# Antibody changes at a helical face of a DUF6668 family protein

The surface that the antibody covers is built from three helical stretches, a short loop and the start of a strand, and it mixes exposed hydrophobic side chains with several arginines. The target is a DUF6668 family protein from Actinomycetes (possibly one domain of it), and the binder is an Fv. Every structure and effect described here is predicted, and none rests on a binding measurement.

Target: MPQPSYGLPVAAASMAPHGGWLWLGCHGGAGVSSLAHAVPGGLDAERLWPAPGAFRHPVVLVCRSHAAGLTAAQTAARQWASGAVPGADLLGLVVVADAPGALPRPLKDLLQLIRGGFPRTWLAPWVDAWRLGEPPAAHLPRQLQPLRRELAHLTGRQHG

Starting Fv: VH: EVQLVESGGGLVQPGGSLRLSCAASGFTIRSYVIHWVRQAPGKGLEWVAKIVEKLEITYYADSVKGRFTISADTSKNTAYLQMNSLRAEDTAVYYCSRELSLDDEQVSDYWGQGTLVTVSS VL: DIQMTQSPSSLSASVGDRVTITCRASQDIYIYVAWYQQKPGKAPKLLIYSSDRLQSGVPSRFSGSRSGTDFTLTISSLQPEDFATYYCQQVYEGLEWTFGQGTKVEIK

Structure prediction before any mutation:
Amino acid sequence: MPQPSYGLPVAAASMAPHGGWLWLGCHGGAGVSSLAHAVPGGLDAERLWPAPGAFRHPVVLVCRSHAAGLTAAQTAARQWASGAVPGADLLGLVVVADAPGALPRPLKDLLQLIRGGFPRTWLAPWVDAWRLGEPPAAHLPRQLQPLRRELAHLTGRQHG
Amino acid sequence: EVQLVESGGGLVQPGGSLRLSCAASGFTIRSYVIHWVRQAPGKGLEWVAKIVEKLEITYYADSVKGRFTISADTSKNTAYLQMNSLRAEDTAVYYCSRELSLDDEQVSDYWGQGTLVTVSS
Amino acid sequence: DIQMTQSPSSLSASVGDRVTITCRASQDIYIYVAWYQQKPGKAPKLLIYSSDRLQSGVPSRFSGSRSGTDFTLTISSLQPEDFATYYCQQVYEGLEWTFGQGTKVEIK
């Protein structure tokens, strides 16, 4: 299978369904570790799209809220929207805050456009506890409650 | 100051083609998500397509995939809906709309007045 | 695909009446519902987003609520200018917009 000419590469071999989803970082340092601890049930795809096969794998893309991160997410959205990565069933994008405080206006404007390229977009706010190494599952931000609820249905898990 | 003006509607036979235009003023279409929404006579609103011009991304409702193409010309600040293989069920007033993001929800309060497409034998 | 089932399809009410319109989602969409008002020959106007938040400039007699997958638009005291058709919209799945079938409110 030829690799895409741009954006994230595709894995060499197809994989069997595992009952959950794939976390796909759009770039290095996107925040997958913190999300995986806060919302268990996914596998880290190590920035590779799933290969085509008998199954389309649920994917959640992850990026940081800075310009390079949002640009990487834009590139990944274009790959998926063009049909270049048919092994993926894209569920949405999680944008992980890279700093405390509100986004500067140019980044807010870019994020608004990027949302149009994804089925869902979730904002994970800055959480000081995650920077300090505290367990992320103990303090799930309200902005991620819809993500956790939707993903729980895929794994058959219930709240509680 | 934000305005959207649709044009290009009319009477067409089944199997025919039309191109609708959405001329924008007061903003640059490249910087926003643009939608087409249609409303059949006496019926409700039905989403048709969207374009994120800056990202080069388009999406379509299943009912129009393969027949309709949304596009934009940034130099004319105009979006288009090319409608091919028209059917009677495509008869509707067609609105273009600029997306508005409120609390990260994609809604709109920026609509044109619509253009009527009638597909009739 | 998310379906939005709106009821009733039409109703008649008098000025001053409390009016309630319901929209049911085919799956869990959390709070992500918007409500629009459309007058004849006009484009829709946004009333409510996030199921219960009023858009700027919308009178306080309009309110929204959610119970599970059931969403409700309420007009606490119907006014003559509220004669219109009302639509719910799911805004959970962002690739496309999905509207309810509409509710026509006629003033006696």

Numbering is sequential along each chain. Antibody residues are marked heavy or light, and unmarked residues belong to the target. At the start, heavy CDR-H2 lies across the helices spanning Q74 to A81 and L110 to G117, with CDR-H3 beside Q112 and R115. The light chain covers F118 to R120 and reaches R149 and E150. Each design is compared with the parent, the top-ranked sequence at that point.

## Design 1

Heavy S101L + light Y30V + light L95F is predicted to be damaging. Heavy L101 in CDR-H3 adds contact with R115, and light F95 in CDR-L3 meets W80, F118 and P119 as leucine does. However, the short light V30 in CDR-L1 lets go of R149, light D28 loses its salt bridge to that arginine, and heavy Y59 leaves W80 and A81. These losses may outweigh new contacts elsewhere.

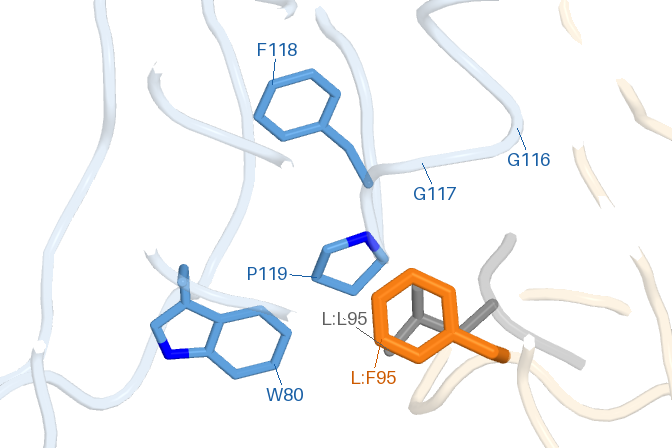
Light L95F beside W80, F118 and P119, with the old side chain gray, the new one orange and target residues blue. Only one of the repeated predictions is pictured each time, with dashes for its possible hydrogen bonds; some don't hold up in repeat predictions, and the text doesn't count them.

## Design 2

With heavy L55F + light G94E, computed binding goes up. At heavy 55 in CDR-H2, leucine touches Q74 and forms a backbone hydrogen bond to R78. Phenylalanine gives up that bond but extends onto L110, L113 and I114, a hydrophobic patch suited to a nonpolar ring. Light E94 in CDR-L3 keeps the backbone hydrogen bond with P119 and adds salt bridges to R115 and R120. Either change could explain the gain, and this design becomes the parent.

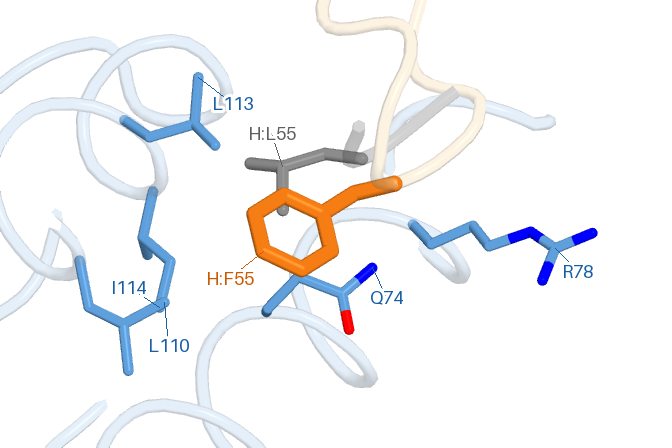
Heavy L55F with Q74, R78, L110, L113 and I114.

## Design 3

Heavy Y32F + heavy F55Y + light D28F is expected to reduce affinity sharply. No reliable binding arrangement emerges, so the new contacts are unknown. In the parent, heavy Y32 and light D28 only graze L113 and H153, respectively. A hydroxyl at heavy 55 might be poorly accommodated on the hydrophobic patch, although that change is not isolated.

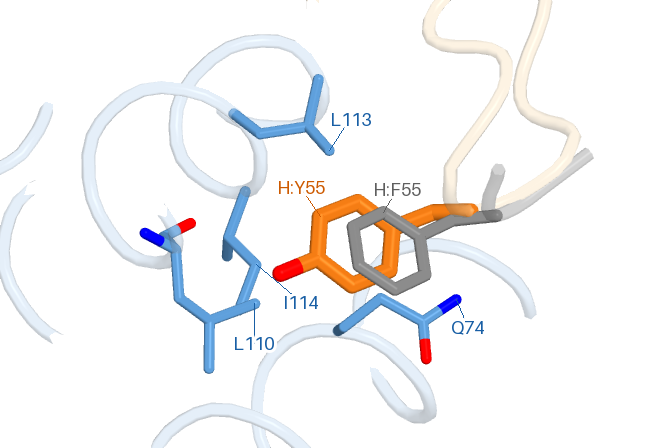
Heavy F55Y laid onto the parent's pose, near Q74, L110, L113 and I114.

## Design 4

Heavy S101V + heavy Q106L + light E94N is predicted to stabilize the complex. Heavy V101 still rests against Q112 without serine's hydrogen bond, while heavy L106 in CDR-H3 lacks glutamine's steady contact with R115. Light N94 retains the bond with P119 and exchanges the salt bridges for hydrogen bonds to the backbone of R115 and F118. A neutral amide may suit this exposed backbone, but the changes share the credit. All three pass into the new parent.

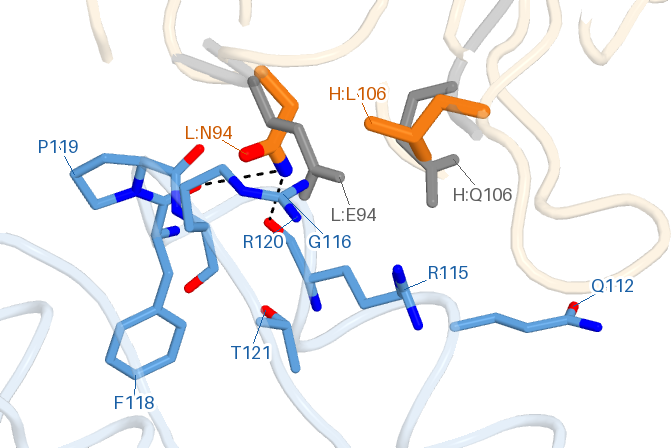
Light E94N and heavy Q106L around Q112 and R115 to T121.

## Design 5

Computed binding goes down steeply with light Y32I + light N94G + light L95S. Light Y32 in CDR-L1 has only a marginal contact with R120 to lose. Light G94 keeps the bond with P119 but has no side chain to bond to R115 and F118. Light S95 hydrogen-bonds to the F118 backbone yet gives up leucine's packing against W80, F118 and P119, probably a poor exchange on so nonpolar a surface.

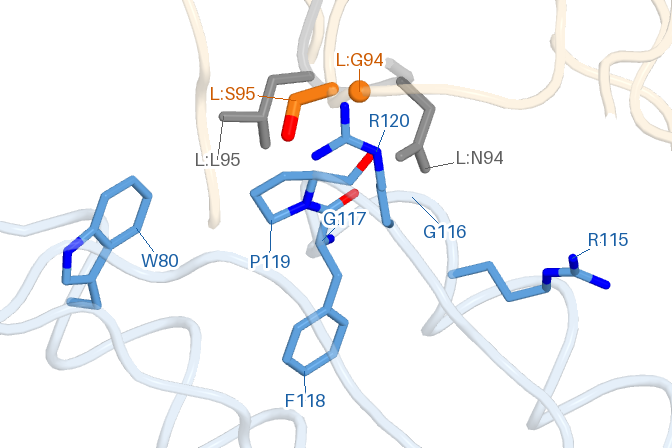
Light N94G and L95S with W80 and R115 to R120.

## Design 6

Light Y92N + light E93T + light L95W, all in CDR-L3, is expected to hurt considerably. Light N92 loses tyrosine's packing and backbone hydrogen bond with R120, and light T93 loses contact with P119. Light W95 retains leucine's partners, but heavy F55 slips off L110. The smaller residues plausibly weaken the hold on the target's loop and strand, and the bulky indole may shift the fit.

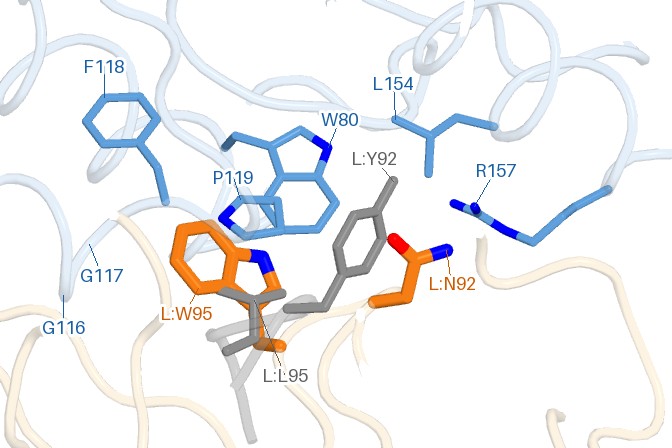
Light L95W and Y92N with W80, F118, P119, L154 and R157.

## Design 7

Heavy F55L + heavy V101K is predicted to be highly damaging. Heavy L55 regains the backbone bond to R78 and keeps Q74 and I114, but no longer covers L110 or L113. Heavy K101 still touches Q112, though its positive charge may be unwelcome near R115. The salt bridge from heavy E56 to R78 also disappears.

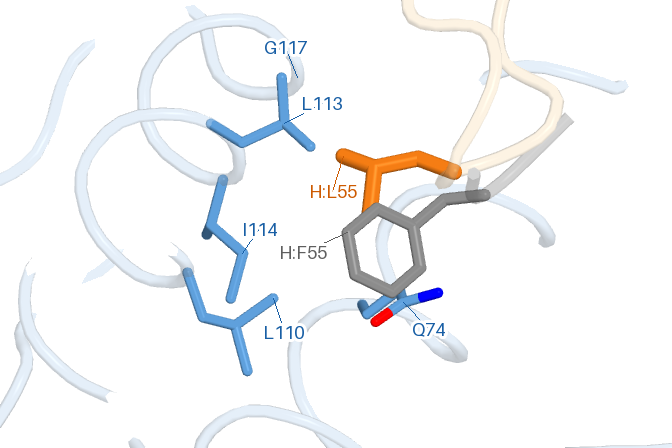
Heavy F55L with Q74, L110, L113, I114 and G117.

## Design 8

For heavy F55V + light Y32W, the prediction is a strongly destabilized complex. Heavy V55 reaches only Q74, leaving L110, L113 and I114 behind. Light W32 makes no lasting contact where tyrosine brushes R120. The uncovered hydrophobic patch is the likelier cause.

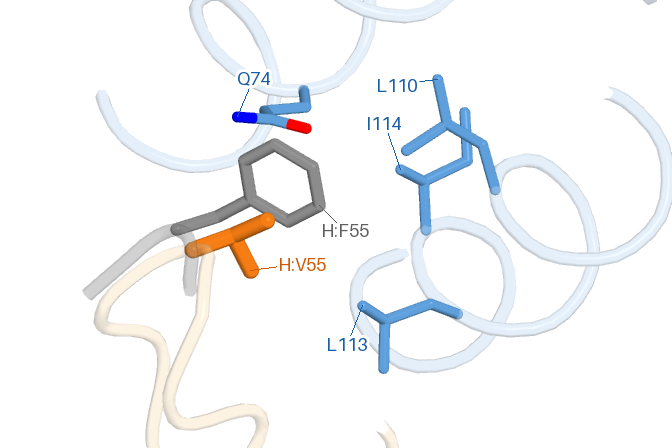
Heavy F55V with Q74, L110, L113 and I114.

## Design 9

Heavy Y59L + light Y92G is expected to reduce affinity greatly, and the model finds no dependable placement for the antibody. In the parent, heavy Y59 in CDR-H2 lies against W80, A81 and G117 and hydrogen-bonds to the G117 backbone, a bond that a leucine side chain cannot make. Glycine at light 92 removes the ring that rests on R120. Either loss could be responsible.

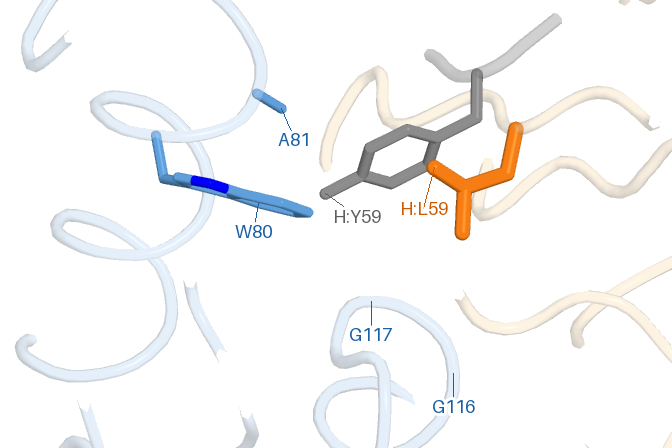
Heavy Y59L with W80, A81, G116 and G117.

## Design 10

With heavy S31T + light L95Y, computed binding goes down markedly. Heavy 31 in CDR-H1 only skims L113 before and after. Light Y95 keeps P119 but loses W80 and F118, and light E93 leaves P119. This points to a poor fit for the larger, more polar side chain at light 95.

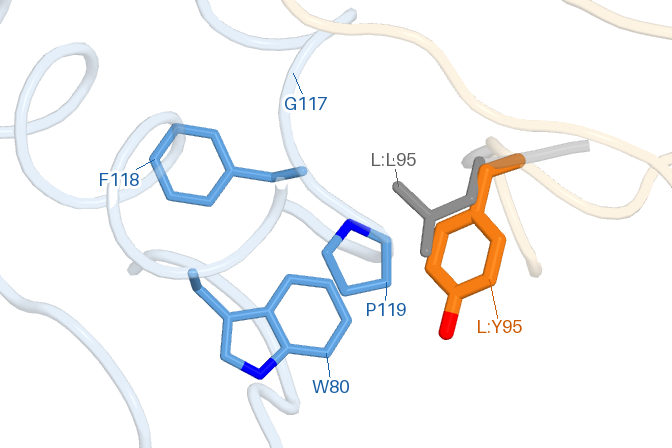
Light L95Y with W80, G117, F118 and P119.

## Design 11

Heavy V52I + heavy V101I + light Y92F is predicted to be tolerated, with essentially no net effect. The isoleucines keep the valines' partners: L113 and G116 for heavy 52 in CDR-H2, and Q112 for heavy 101. Light F92 stays against R120 and gains E150 and L154, but its backbone bond to R120 is absent, and heavy I57 leaves G117. Gains and losses may cancel, and the parent is retained.

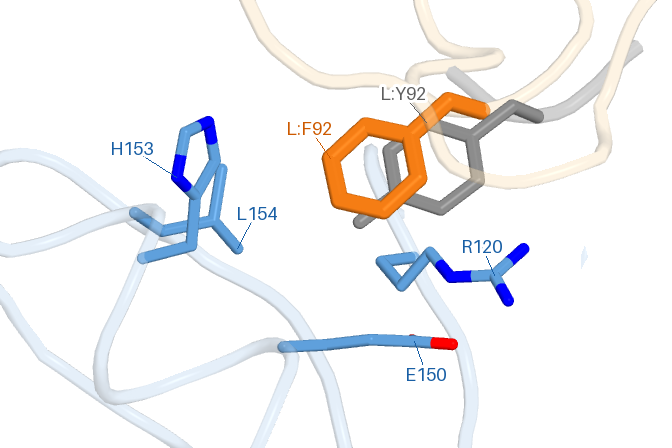
Light Y92F with R120, E150, H153 and L154.

## Design 12

Heavy F55Q + heavy Y59Q is expected to hurt severely, leaving the binding arrangement uncertain. Flexible, polar amides replace both the ring on L110, L113 and I114 and the ring on W80, A81 and G117. CDR-H2 probably loses much of its nonpolar contact as a result.

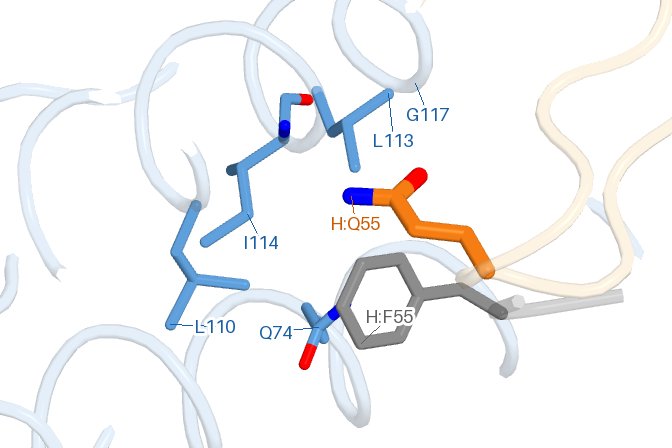
Heavy F55Q with Q74, L110, L113, I114 and G117.

## Design 13

Light Y30F + light Y92F is predicted to be advantageous. Light Y30 has no stable contact in the parent, whereas light F30 settles against R149, E150 and H153. Light F92 keeps the backbone bond and packing with R120 while extending to E150, H153 and L154. Nearby, light Y32 engages R120 and E150, and light D28 forms a backbone hydrogen bond to H153, although light N94 loses its bond to R115.

Removing the hydroxyls may let both rings sit closer to this helix. Since light Y92F brings no net gain in design 11, light F30 or the pairing probably matters. This design becomes the parent.

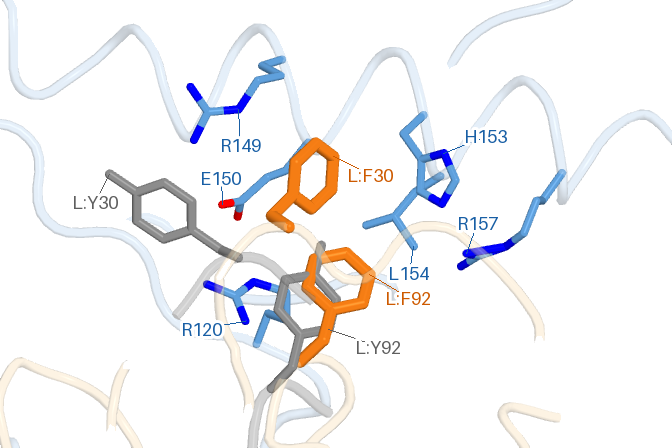
Light Y92F and Y30F with R120, R149, E150, H153 and L154.

## Design 14

Heavy K50G + heavy V52P + heavy L106T is predicted to destabilize the complex greatly, and no trustworthy pose results. In the parent, heavy K50 hydrogen-bonds to the G116 backbone, heavy V52 contacts L113 and G116, and heavy L106 now touches R115. Glycine removes the lysine's bond, and proline may distort CDR-H2, but the individual effects are unresolved.

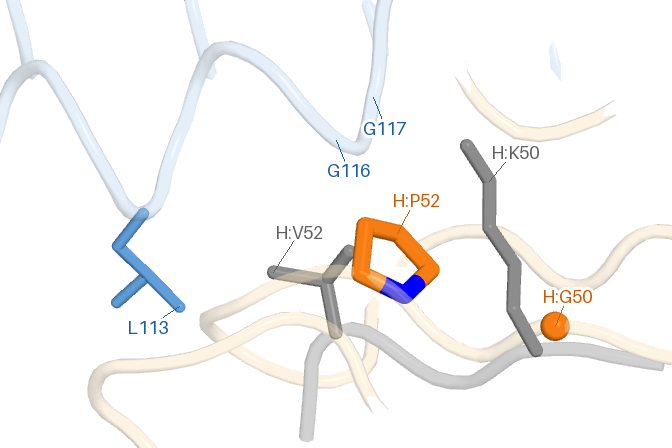
Heavy V52P and K50G laid onto the parent's pose, near L113, G116 and G117.

## Design 15

Heavy K54F + light F30Y is expected to reduce affinity substantially. Heavy F54 in CDR-H2 adds L110 to the lysine's contact with L113. Light Y30 packs against and hydrogen-bonds to R149 but loses E150 and H153, and light D28 and light F92 also release H153. This supports a preference for phenylalanine at light 30, although heavy F54 may contribute to the decline.

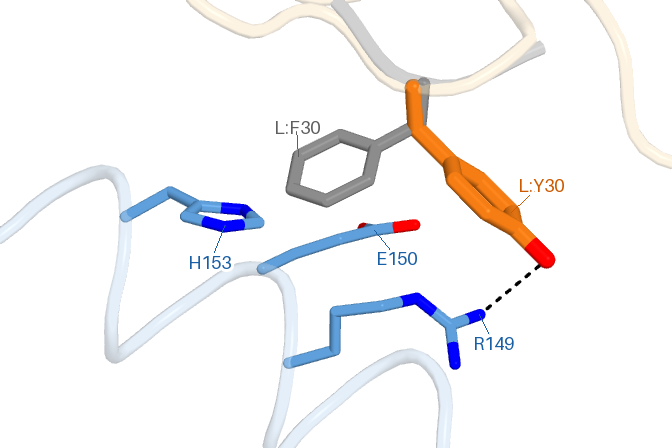
Light F30Y with R149, E150 and H153.

## The final design and what the target favors

Design 13 is the best overall, with a confidently modelled interface and predicted binding far above that of the start. It carries heavy L55F + S101V + Q106L and light Y30F + Y92F + G94N.

Final Fv: VH: EVQLVESGGGLVQPGGSLRLSCAASGFTIRSYVIHWVRQAPGKGLEWVAKIVEKFEITYYADSVKGRFTISADTSKNTAYLQMNSLRAEDTAVYYCSRELVLDDELVSDYWGQGTLVTVSS VL: DIQMTQSPSSLSASVGDRVTITCRASQDIFIYVAWYQQKPGKAPKLLIYSSDRLQSGVPSRFSGSRSGTDFTLTISSLQPEDFATYYCQQVFENLEWTFGQGTKVEIK

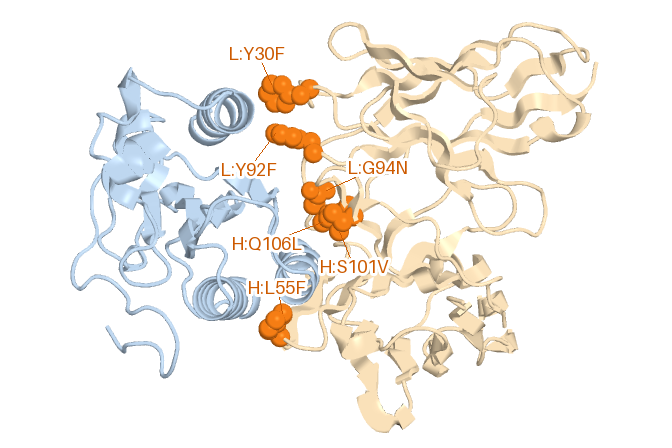
The whole final complex, with the target pale blue, the antibody pale orange and side chains that differ from the start as orange spheres.

Because every design combines changes, preferences at single positions are inferences. The predictions favor phenylalanine at heavy 55 over L110, L113 and I114, and tyrosine at heavy 59 to cover W80 and bond to G117. Leucine at light 95 suits W80, F118 and P119, while phenylalanines at light 30 and 92 together cover the helix from R149 to L154. Polar groups serve well against exposed target backbone, as with heavy K50 at G116 and light N94 beside the loop. Heavy E56 and heavy D104 supply acidic partners for R78 and R115, and heavy 52 and 101 accept valine or isoleucine.

The predictions argue against smaller or more polar residues at heavy 55, serine or aromatic rings at light 95, and removal of the rings at heavy 59 and light 92. Designs that restore the hydroxyl at light 30, put lysine at heavy 101, or pair glycine at heavy 50 with proline at heavy 52 are also disfavored.